Side-chain recognition between a minibinder and a bacterial globin

The target is a globin domain-containing protein from Alphaproteobacteria.

Target sequence: MTPEQVDLVRTSFDAMWPIRRDLADLCYNRFVELAPDARQMFGGDTEKQRKKVLDMITALVASLDERPMFQSLIAISGHKHAILGVQPSHFVAMGEALMWSFERQFGASFTPELRESWHTLYATAQNEMLRATGRHSSF

Starting binder sequence: NREINLAAALIETNIGVEVDDMLGLTFHKTARAMKLALRLAVAHIEKKGTFTQDDYDDLKADIKREMQ

Predicted complex (target, then binder):
């Protein structure tokens, strides 16, 4: 990610902060629509899963200016997903759900540059998670 | 290894989100709380070798106090 992309992600997430829980709800609900088997994989507690999505995104954005922390979070998340049996298709579905939730919430304010910045963050995290476990996928 | 173990503990504990739920923090304060929690937890584990529920509760109280 470039410094400009990092700044766009951090600034936009700060602007999202007042509605962060509603945004996490939209994202998780879309994810389960795209990957229905994910509900069984993570248990049935939607509220708990929404909070985990929000917490993970928040941690990734918060750590963008601290590379060792960012890399540690990605490695740990990758290991946990592998233990749970998460497939590359689930990572793809989550990325699509995330982009969809931003587009729905921001409309024209979700510019091509902002979309590319968030896509780059997610693709970086996904690829590094899969690399840490020896698995690969494309987003 | 110690950074990886601590990152797992912070993800598992959701400490930044829990402090945000109690205090209504801004994004920047939540991010600061998560980074502070990471640093304090690493120091504790290096000194004691363990991290118990009581240690987590103490850390949460310390973060809450620092963020006020």
């Amino acid at each position: 990610m470039t410094p400009e992309q990092v700044d766009l992600v951090r600034t936009s997430f700060d602007a999202m902060w007042p509605i962060r829980r509603d945004l996490a709800d939209l994202c998780y609900n879309r994810f389960v629509e795209l990957a229905p088997d994910a509900r069984q994989m993570f248990g049935g507690d939607t509220e708990k899963q929404r909070k985990k999505v929000l917490d993970m995104i928040t941690a990734l954005v918060a750590s963008l200016d601290e590379r060792p922390m960012f890399q540690s979070l990605i490695a740990i998340s990758g290991h946990k997903h592998a233990i749970l049996g998460v497939q590359p298709s689930h990572f793809v579905a989550m990325g699509e759900a995330l982009m969809w939730s931003f587009e729905r919430q921001f409309g024209a304010s979700f510019t091509p540059e902002l979309r590319e910045s968030w896509h780059t963050l997610y693709a970086t995290a996904q690829n590094e998670m899969l690399r840490a476990t020896g698995r690969h996928s494309s987003f | 290894n110690r950074e990886i173990n601590l990152a797992a503990a912070l993800i598992e504990t959701n400490i930044g989100v829990e402090v945000d739920d109690m205090l209504g923090l801004t994004f920047h304060k939540t991010a600061r709380a998560m980074k502070l929690a990471l640093r304090l937890a690493v120091a504790h584990i290096e000194k004691k070798g363990t991290f118990t529920q009581d240690d987590y509760d103490d850390l949460k109280a310390d973060i809450k106090r620092e963020m006020q």

All structures and outcomes described here are predictions from a structural model, plausible but untested by experiment.

The first mutant combines E3A and L10E in the binder's first helix with F27S in its second, and it underperforms the starting design in silico. Originally, E3 and L10 only graze the target, while the F27 ring lies against target F13, D14, W17, T58 and V61. The mutant cannot be placed reliably on the target. Loss of the ring is a reasonable suspect, but the three edits cannot be separated. The starting design remains the parent sequence, on which each mutant is built until one outperforms it.

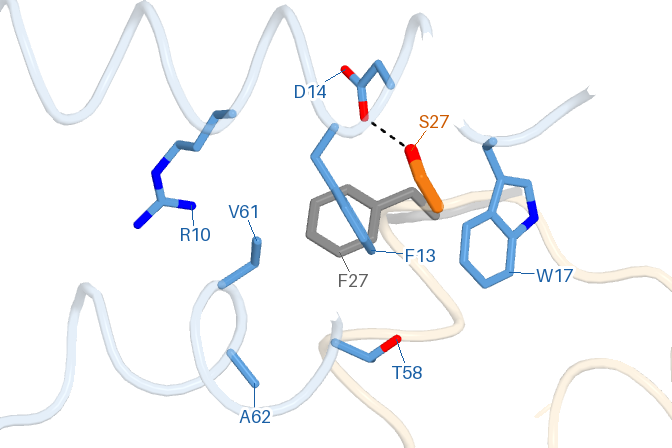
Binder edit F27S, with the old side chain in gray, the new one in orange, and target residues including F13, W17 and V61 in blue. These views use one predicted model apiece and draw its polar contacts as dashes; a bond that most other predictions lack is treated as absent in the text.

E3A alone is predicted to be tolerated, with no clear change, and is not carried forward. Alanine gives up the glutamate's glancing contact with target S72. That contact appears dispensable, which points to L10E, F27S or both as the cause of the previous result.

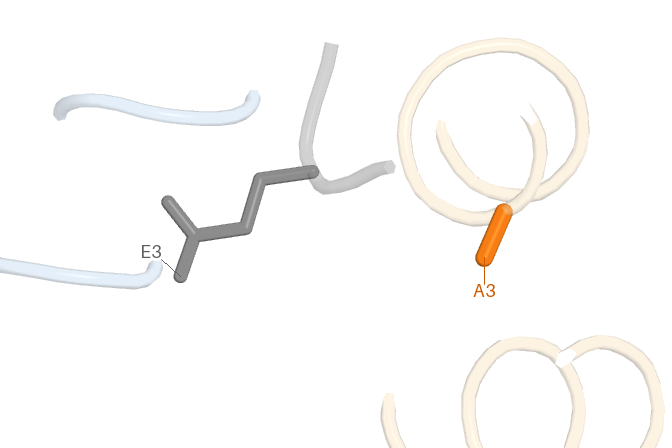
Binder edit E3A, with the old binder laid onto the new pose and no target residue near enough to be drawn.

V17S, F27K and H28R together are predicted to destabilize the complex. In the parent sequence, V17 in the first helix rests against target D55, and H28 in the second brushes target D14. No dependable binding mode emerges for the mutant. Two nonpolar contact residues become polar at once, which may explain the result, although no single edit can be blamed.

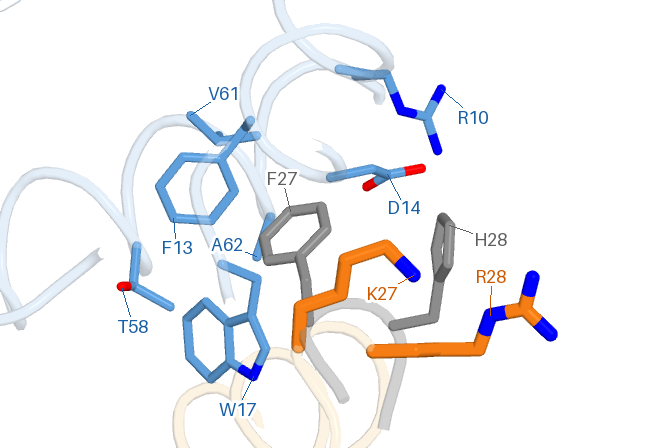
Binder edits F27K and H28R, with target residues including F13, D14, W17 and T58.

R39H, in the second helix, leaves predicted binding about the same and is not kept. The arginine forms a salt bridge with target E66, whereas histidine only skims target M69. Elsewhere, binder N14 gains contact with target K51 and K52, and binder V17 with K51. Either these gains compensate or the salt bridge contributes little, as is common for ion pairs exposed to water.

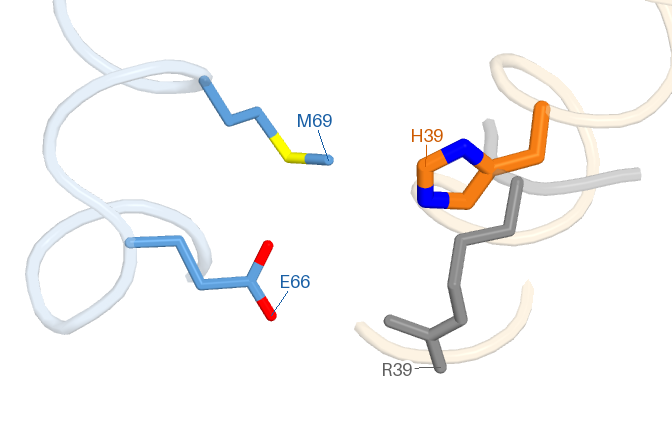
Binder edit R39H, with target E66 and M69.

L38F, also in the second helix, is predicted to be advantageous. Leucine reaches only target M69, while phenylalanine covers both P68 and M69. The binder shifts, and its I4, I11 and K35 lose their contacts with target I76, L73 and M69, respectively. Proline and methionine are both good partners for an aromatic face, so the broader nonpolar contact probably outweighs these losses. L38F enters the parent sequence.

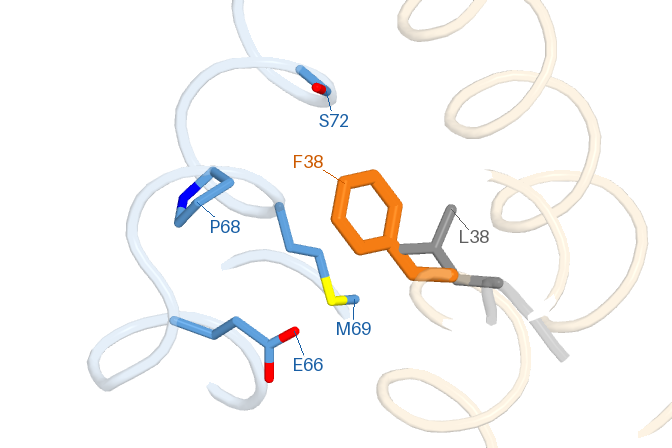
Binder edit L38F, with target E66, P68, M69 and S72.

With F27Q, predicted binding is much weaker. Glutamine still meets target F13 and W17 but loses the ring's contacts with D14, T58 and V61, and binder F38 comes away from target P68. A flexible polar amide seems a poor substitute for a flat hydrophobic ring at this largely nonpolar site.

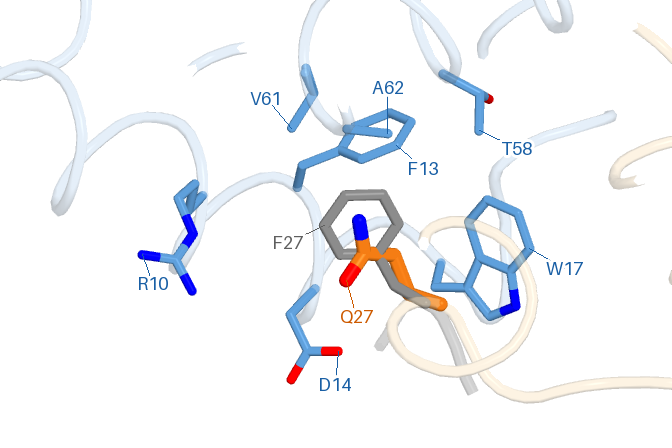
Binder edit F27Q, with target residues including F13, W17, T58 and V61.

F27P is predicted to be severely damaging. The model finds no convincing arrangement of the two proteins, so there are no new contacts to compare. Proline lacks the reach to span the site from target F13 to V61, and its constrained backbone may also alter the start of the second helix.

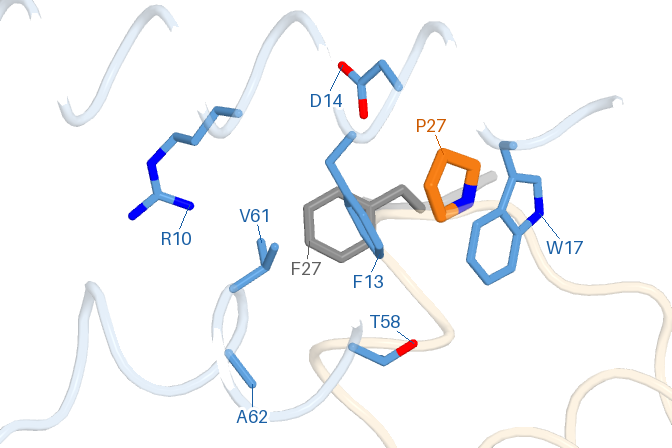
Binder edit F27P, with target residues including F13, W17 and V61.

The F38V mutant underperforms in silico. Valine keeps target M69 but loses P68. The binder moves, restoring the contacts of its I4 and I11 with target I76 and L73 and adding a backbone hydrogen bond between binder V17 and target D55. These gains apparently do not replace the ring. Of the three side chains tried here, only phenylalanine reaches P68, and it stays.

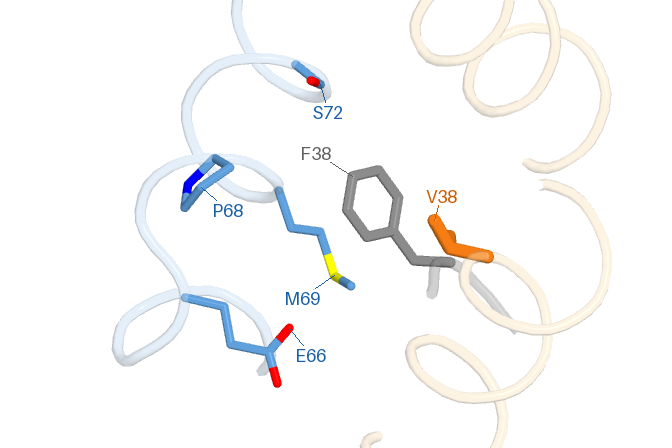
Binder edit F38V, with target E66, P68, M69 and S72.

T26Y, in the loop between the first two helices, is predicted to destabilize the complex greatly. Threonine makes only marginal contact with target W17, yet with tyrosine the binder has no well-defined placement. So slight a contact does not explain the effect. Threonine often caps the start of a helix, and that role may be lost, or the larger ring may not fit.

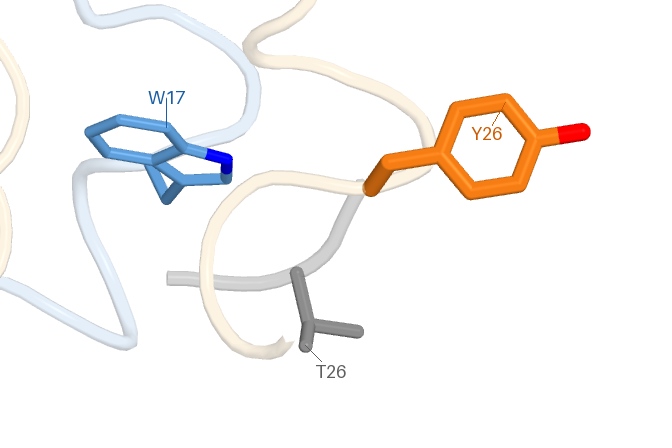
Binder edit T26Y and target W17, with the mutant laid onto the earlier design's pose.

A31F, in the second helix, weakens predicted binding. Alanine sits against target A62, and phenylalanine extends to T58 and V61 as well. The binder repositions and gains first-helix contacts with target K51 and I76, but its F27 loses target V61 and its F38 loses target P68. The added ring seems to compete with F27 for space, enlarging one contact at the expense of more useful ones.

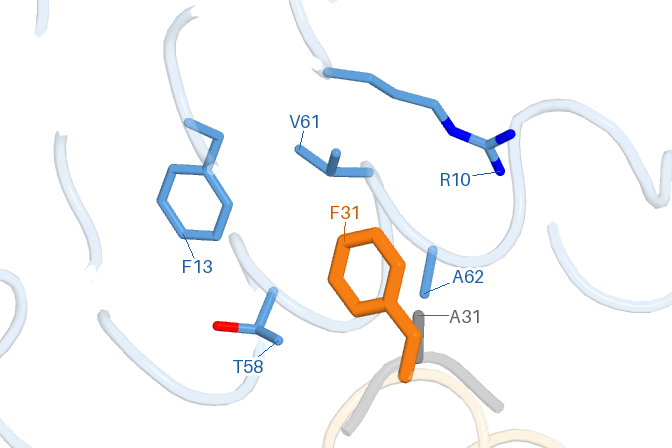
Binder edit A31F, with target residues including T58, V61 and A62.

H28R on its own is predicted to be tolerated, without benefit, so the parent sequence is unchanged. Like histidine, arginine makes only light contact with target D14, and no salt bridge appears despite the opposite charges. This suggests that H28R was not the main liability when it accompanied V17S and F27K.

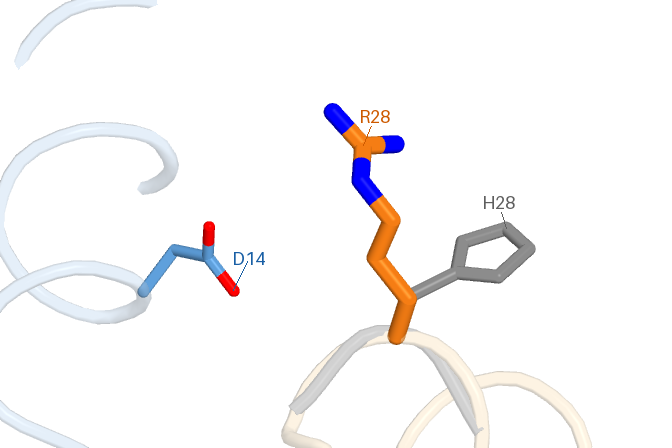
Binder edit H28R, with target D14.

K35F, in the second helix, is predicted to be highly damaging. The lysine forms a salt bridge with target D65 while lying near the like charge of target R10. Phenylalanine can neither repel the one nor pair with the other, and the mutant's position on the target becomes uncertain. The ion pair probably matters more than the repulsion, and a hydrophobic ring is an unlikely match for such a charged patch.

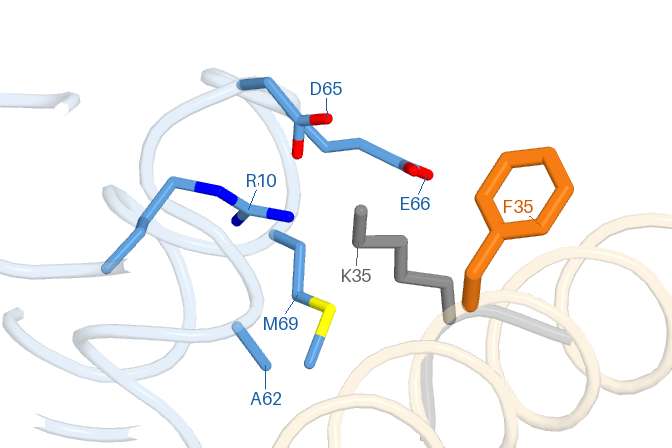
Binder edit K35F, with the mutant laid onto the earlier design's pose and target residues including R10, D65 and E66.

Predicted binding is weaker with F27A. The methyl group retains target F13 and W17 but not D14, T58 or V61. The binder settles differently, picking up target K51, L54 and D55, while its F38 leaves target P68 and its K35 moves away from target R10. An underfilled site is the likely cost. Glutamine keeps the same partners yet fares worse, a difference the contacts alone do not explain.

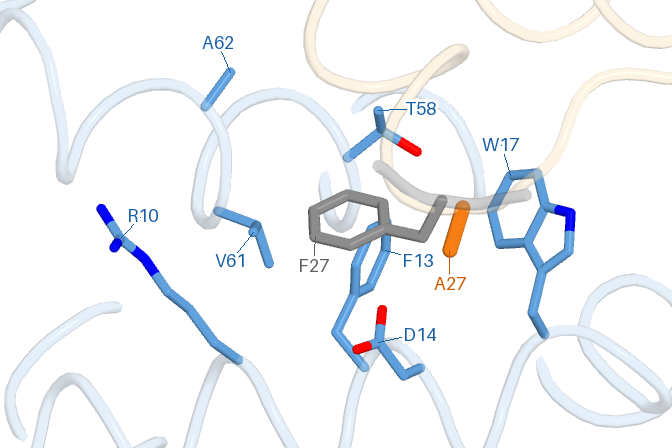
Binder edit F27A, with target residues including F13, W17, T58 and V61.

The mutant carrying I11Y, I15H and R39K underperforms by a wide margin in silico. In the parent sequence, neither first-helix isoleucine engages the target consistently. In the mutant's altered pose, Y11 meets target I76 and K80, H15 meets target K52 and D55, and K39 does not keep the salt bridge to target E66. Losing that bridge was tolerated in R39H, so suspicion leans toward the first-helix edits, though neither is tested alone. New contacts need not mean a better fit.

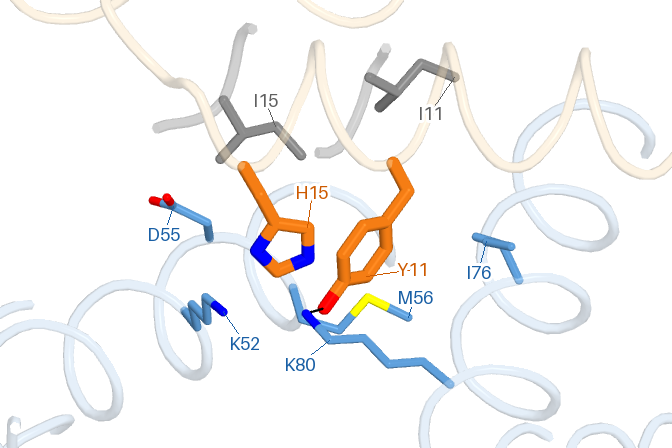
Binder edits I11Y and I15H, with the old binder laid onto the new pose and target residues including K52, D55, I76 and K80.

F27M is predicted to be damaging. Methionine preserves the contacts with target F13, D14 and W17 but misses T58 and V61, which lie on another target helix. Hydrophobicity alone appears insufficient, and the breadth and rigidity of the ring may be what lets it bridge the two helices.

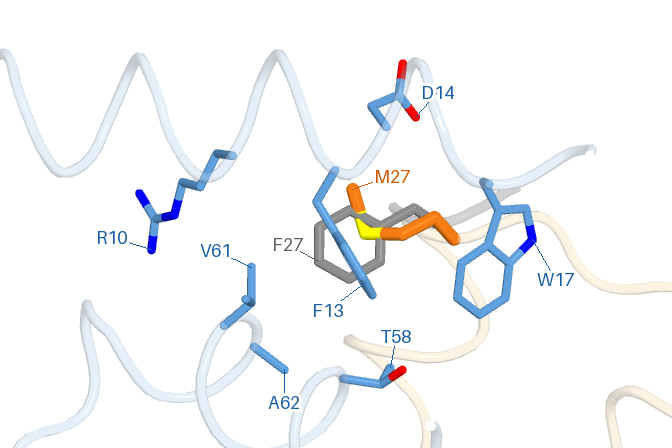
Binder edit F27M, with target residues including F13, D14, W17, T58 and V61.

F27R is predicted to destabilize the complex. Arginine lies along target F13, D14 and W17 and adds a salt bridge with D14, but it too leaves T58 and V61 uncovered. The ion pair does not seem to repay the lost nonpolar contact, and the parent sequence keeps F27.

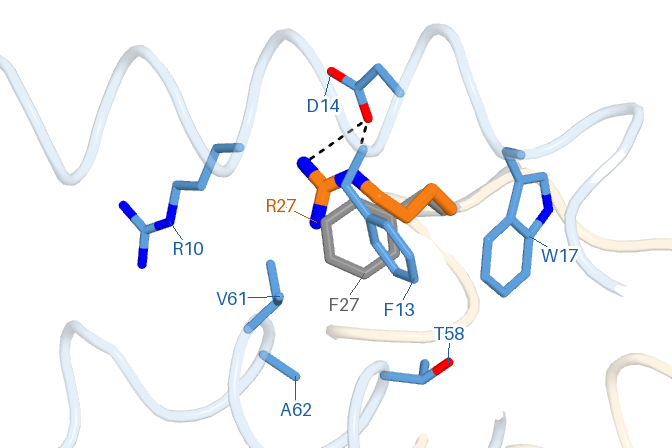
Binder edit F27R, with target residues including F13, D14 and W17.

Together, L6Y, T13Y and H28P far outperform the parent sequence in silico. In the first helix, L6 and T13 have no persistent partners on the target, whereas Y6 reaches target A75 and I76 and Y13 reaches target D55 and M56. P28 sits more closely against target D14 than histidine does, near the start of a helix, where proline is readily accommodated. Binder N5 also gains a backbone hydrogen bond with target S72, and binder F38 adds target E66. The tyrosines plausibly widen the interface, but the benefit belongs to the set, and all three edits are carried forward.

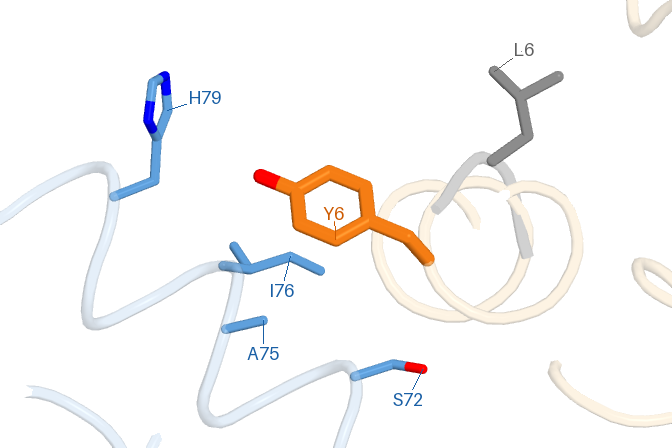
Binder edit L6Y, with the old binder laid onto the new pose and target S72, A75, I76 and H79.

E12G, in the first helix, makes predicted binding much stronger and is kept. Glutamate lies against target M69, which glycine scarcely contacts. Binder A9 moves from target S72 to M69, binder Y6 exchanges target I76 for S72, and binder N5 loses its hydrogen bond with S72. Binder K35 gains a hydrogen bond to the backbone of target A62. Glycine usually costs helix stability, but removing a charged side chain from beside the methionine may let the surfaces fit more closely.

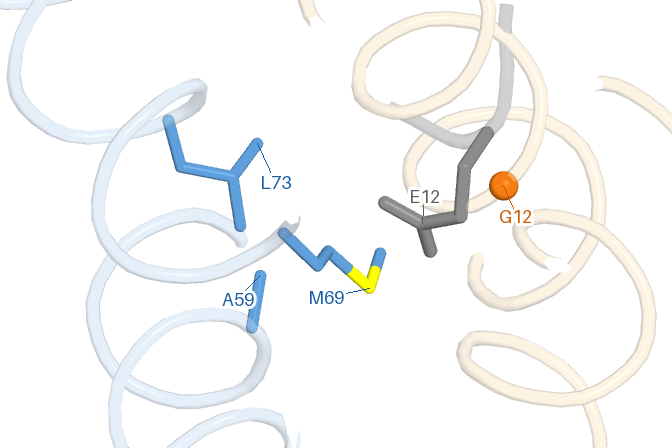
Binder edit E12G, with target A59, M69 and L73.

The best design overall carries L6Y, E12G, T13Y, H28P and L38F. It far outperforms the starting design in silico, and its interface is modelled with confidence.

Final binder sequence: NREINYAAALIGYNIGVEVDDMLGLTFPKTARAMKLAFRLAVAHIEKKGTFTQDDYDDLKADIKREMQ

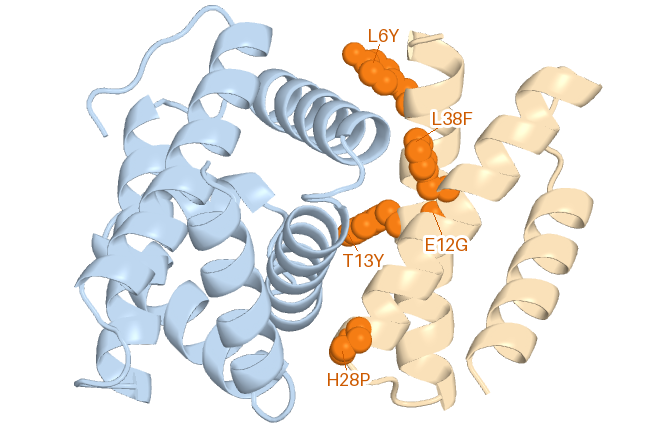
The whole final complex, with the target in pale blue, the binder in pale orange, and side chains that differ from the start as orange spheres.

Against this target, the predictions favor two aromatic anchors on the binder's second helix. F27 spans the site formed by target F13, D14, W17, T58, V61 and A62, and none of the small, polar, charged or flexible replacements tried matches it. F38 covers target P68 and M69 and is preferred to leucine or valine. Between them, the models favor a small residue at position 31, facing target A62, and lysine at position 35, paired with target D65. In the loop they favor threonine at position 26, beside the backbone hydrogen bond between binder L25 and target W17.

On the first helix, the predictions favor glycine over glutamate at position 12, near target M69. They also favor tyrosines at positions 6 and 13, tested only together with proline at 28. In the final model, Y6 lies on target S72 and A75, and Y13 on target D55, M56, A59 and L73. Binder positions 3, 28 and 39 show some latitude. The changes to avoid are removing either anchor, placing bulky rings at positions 26, 31 or 35, and combining I11Y, I15H and R39K.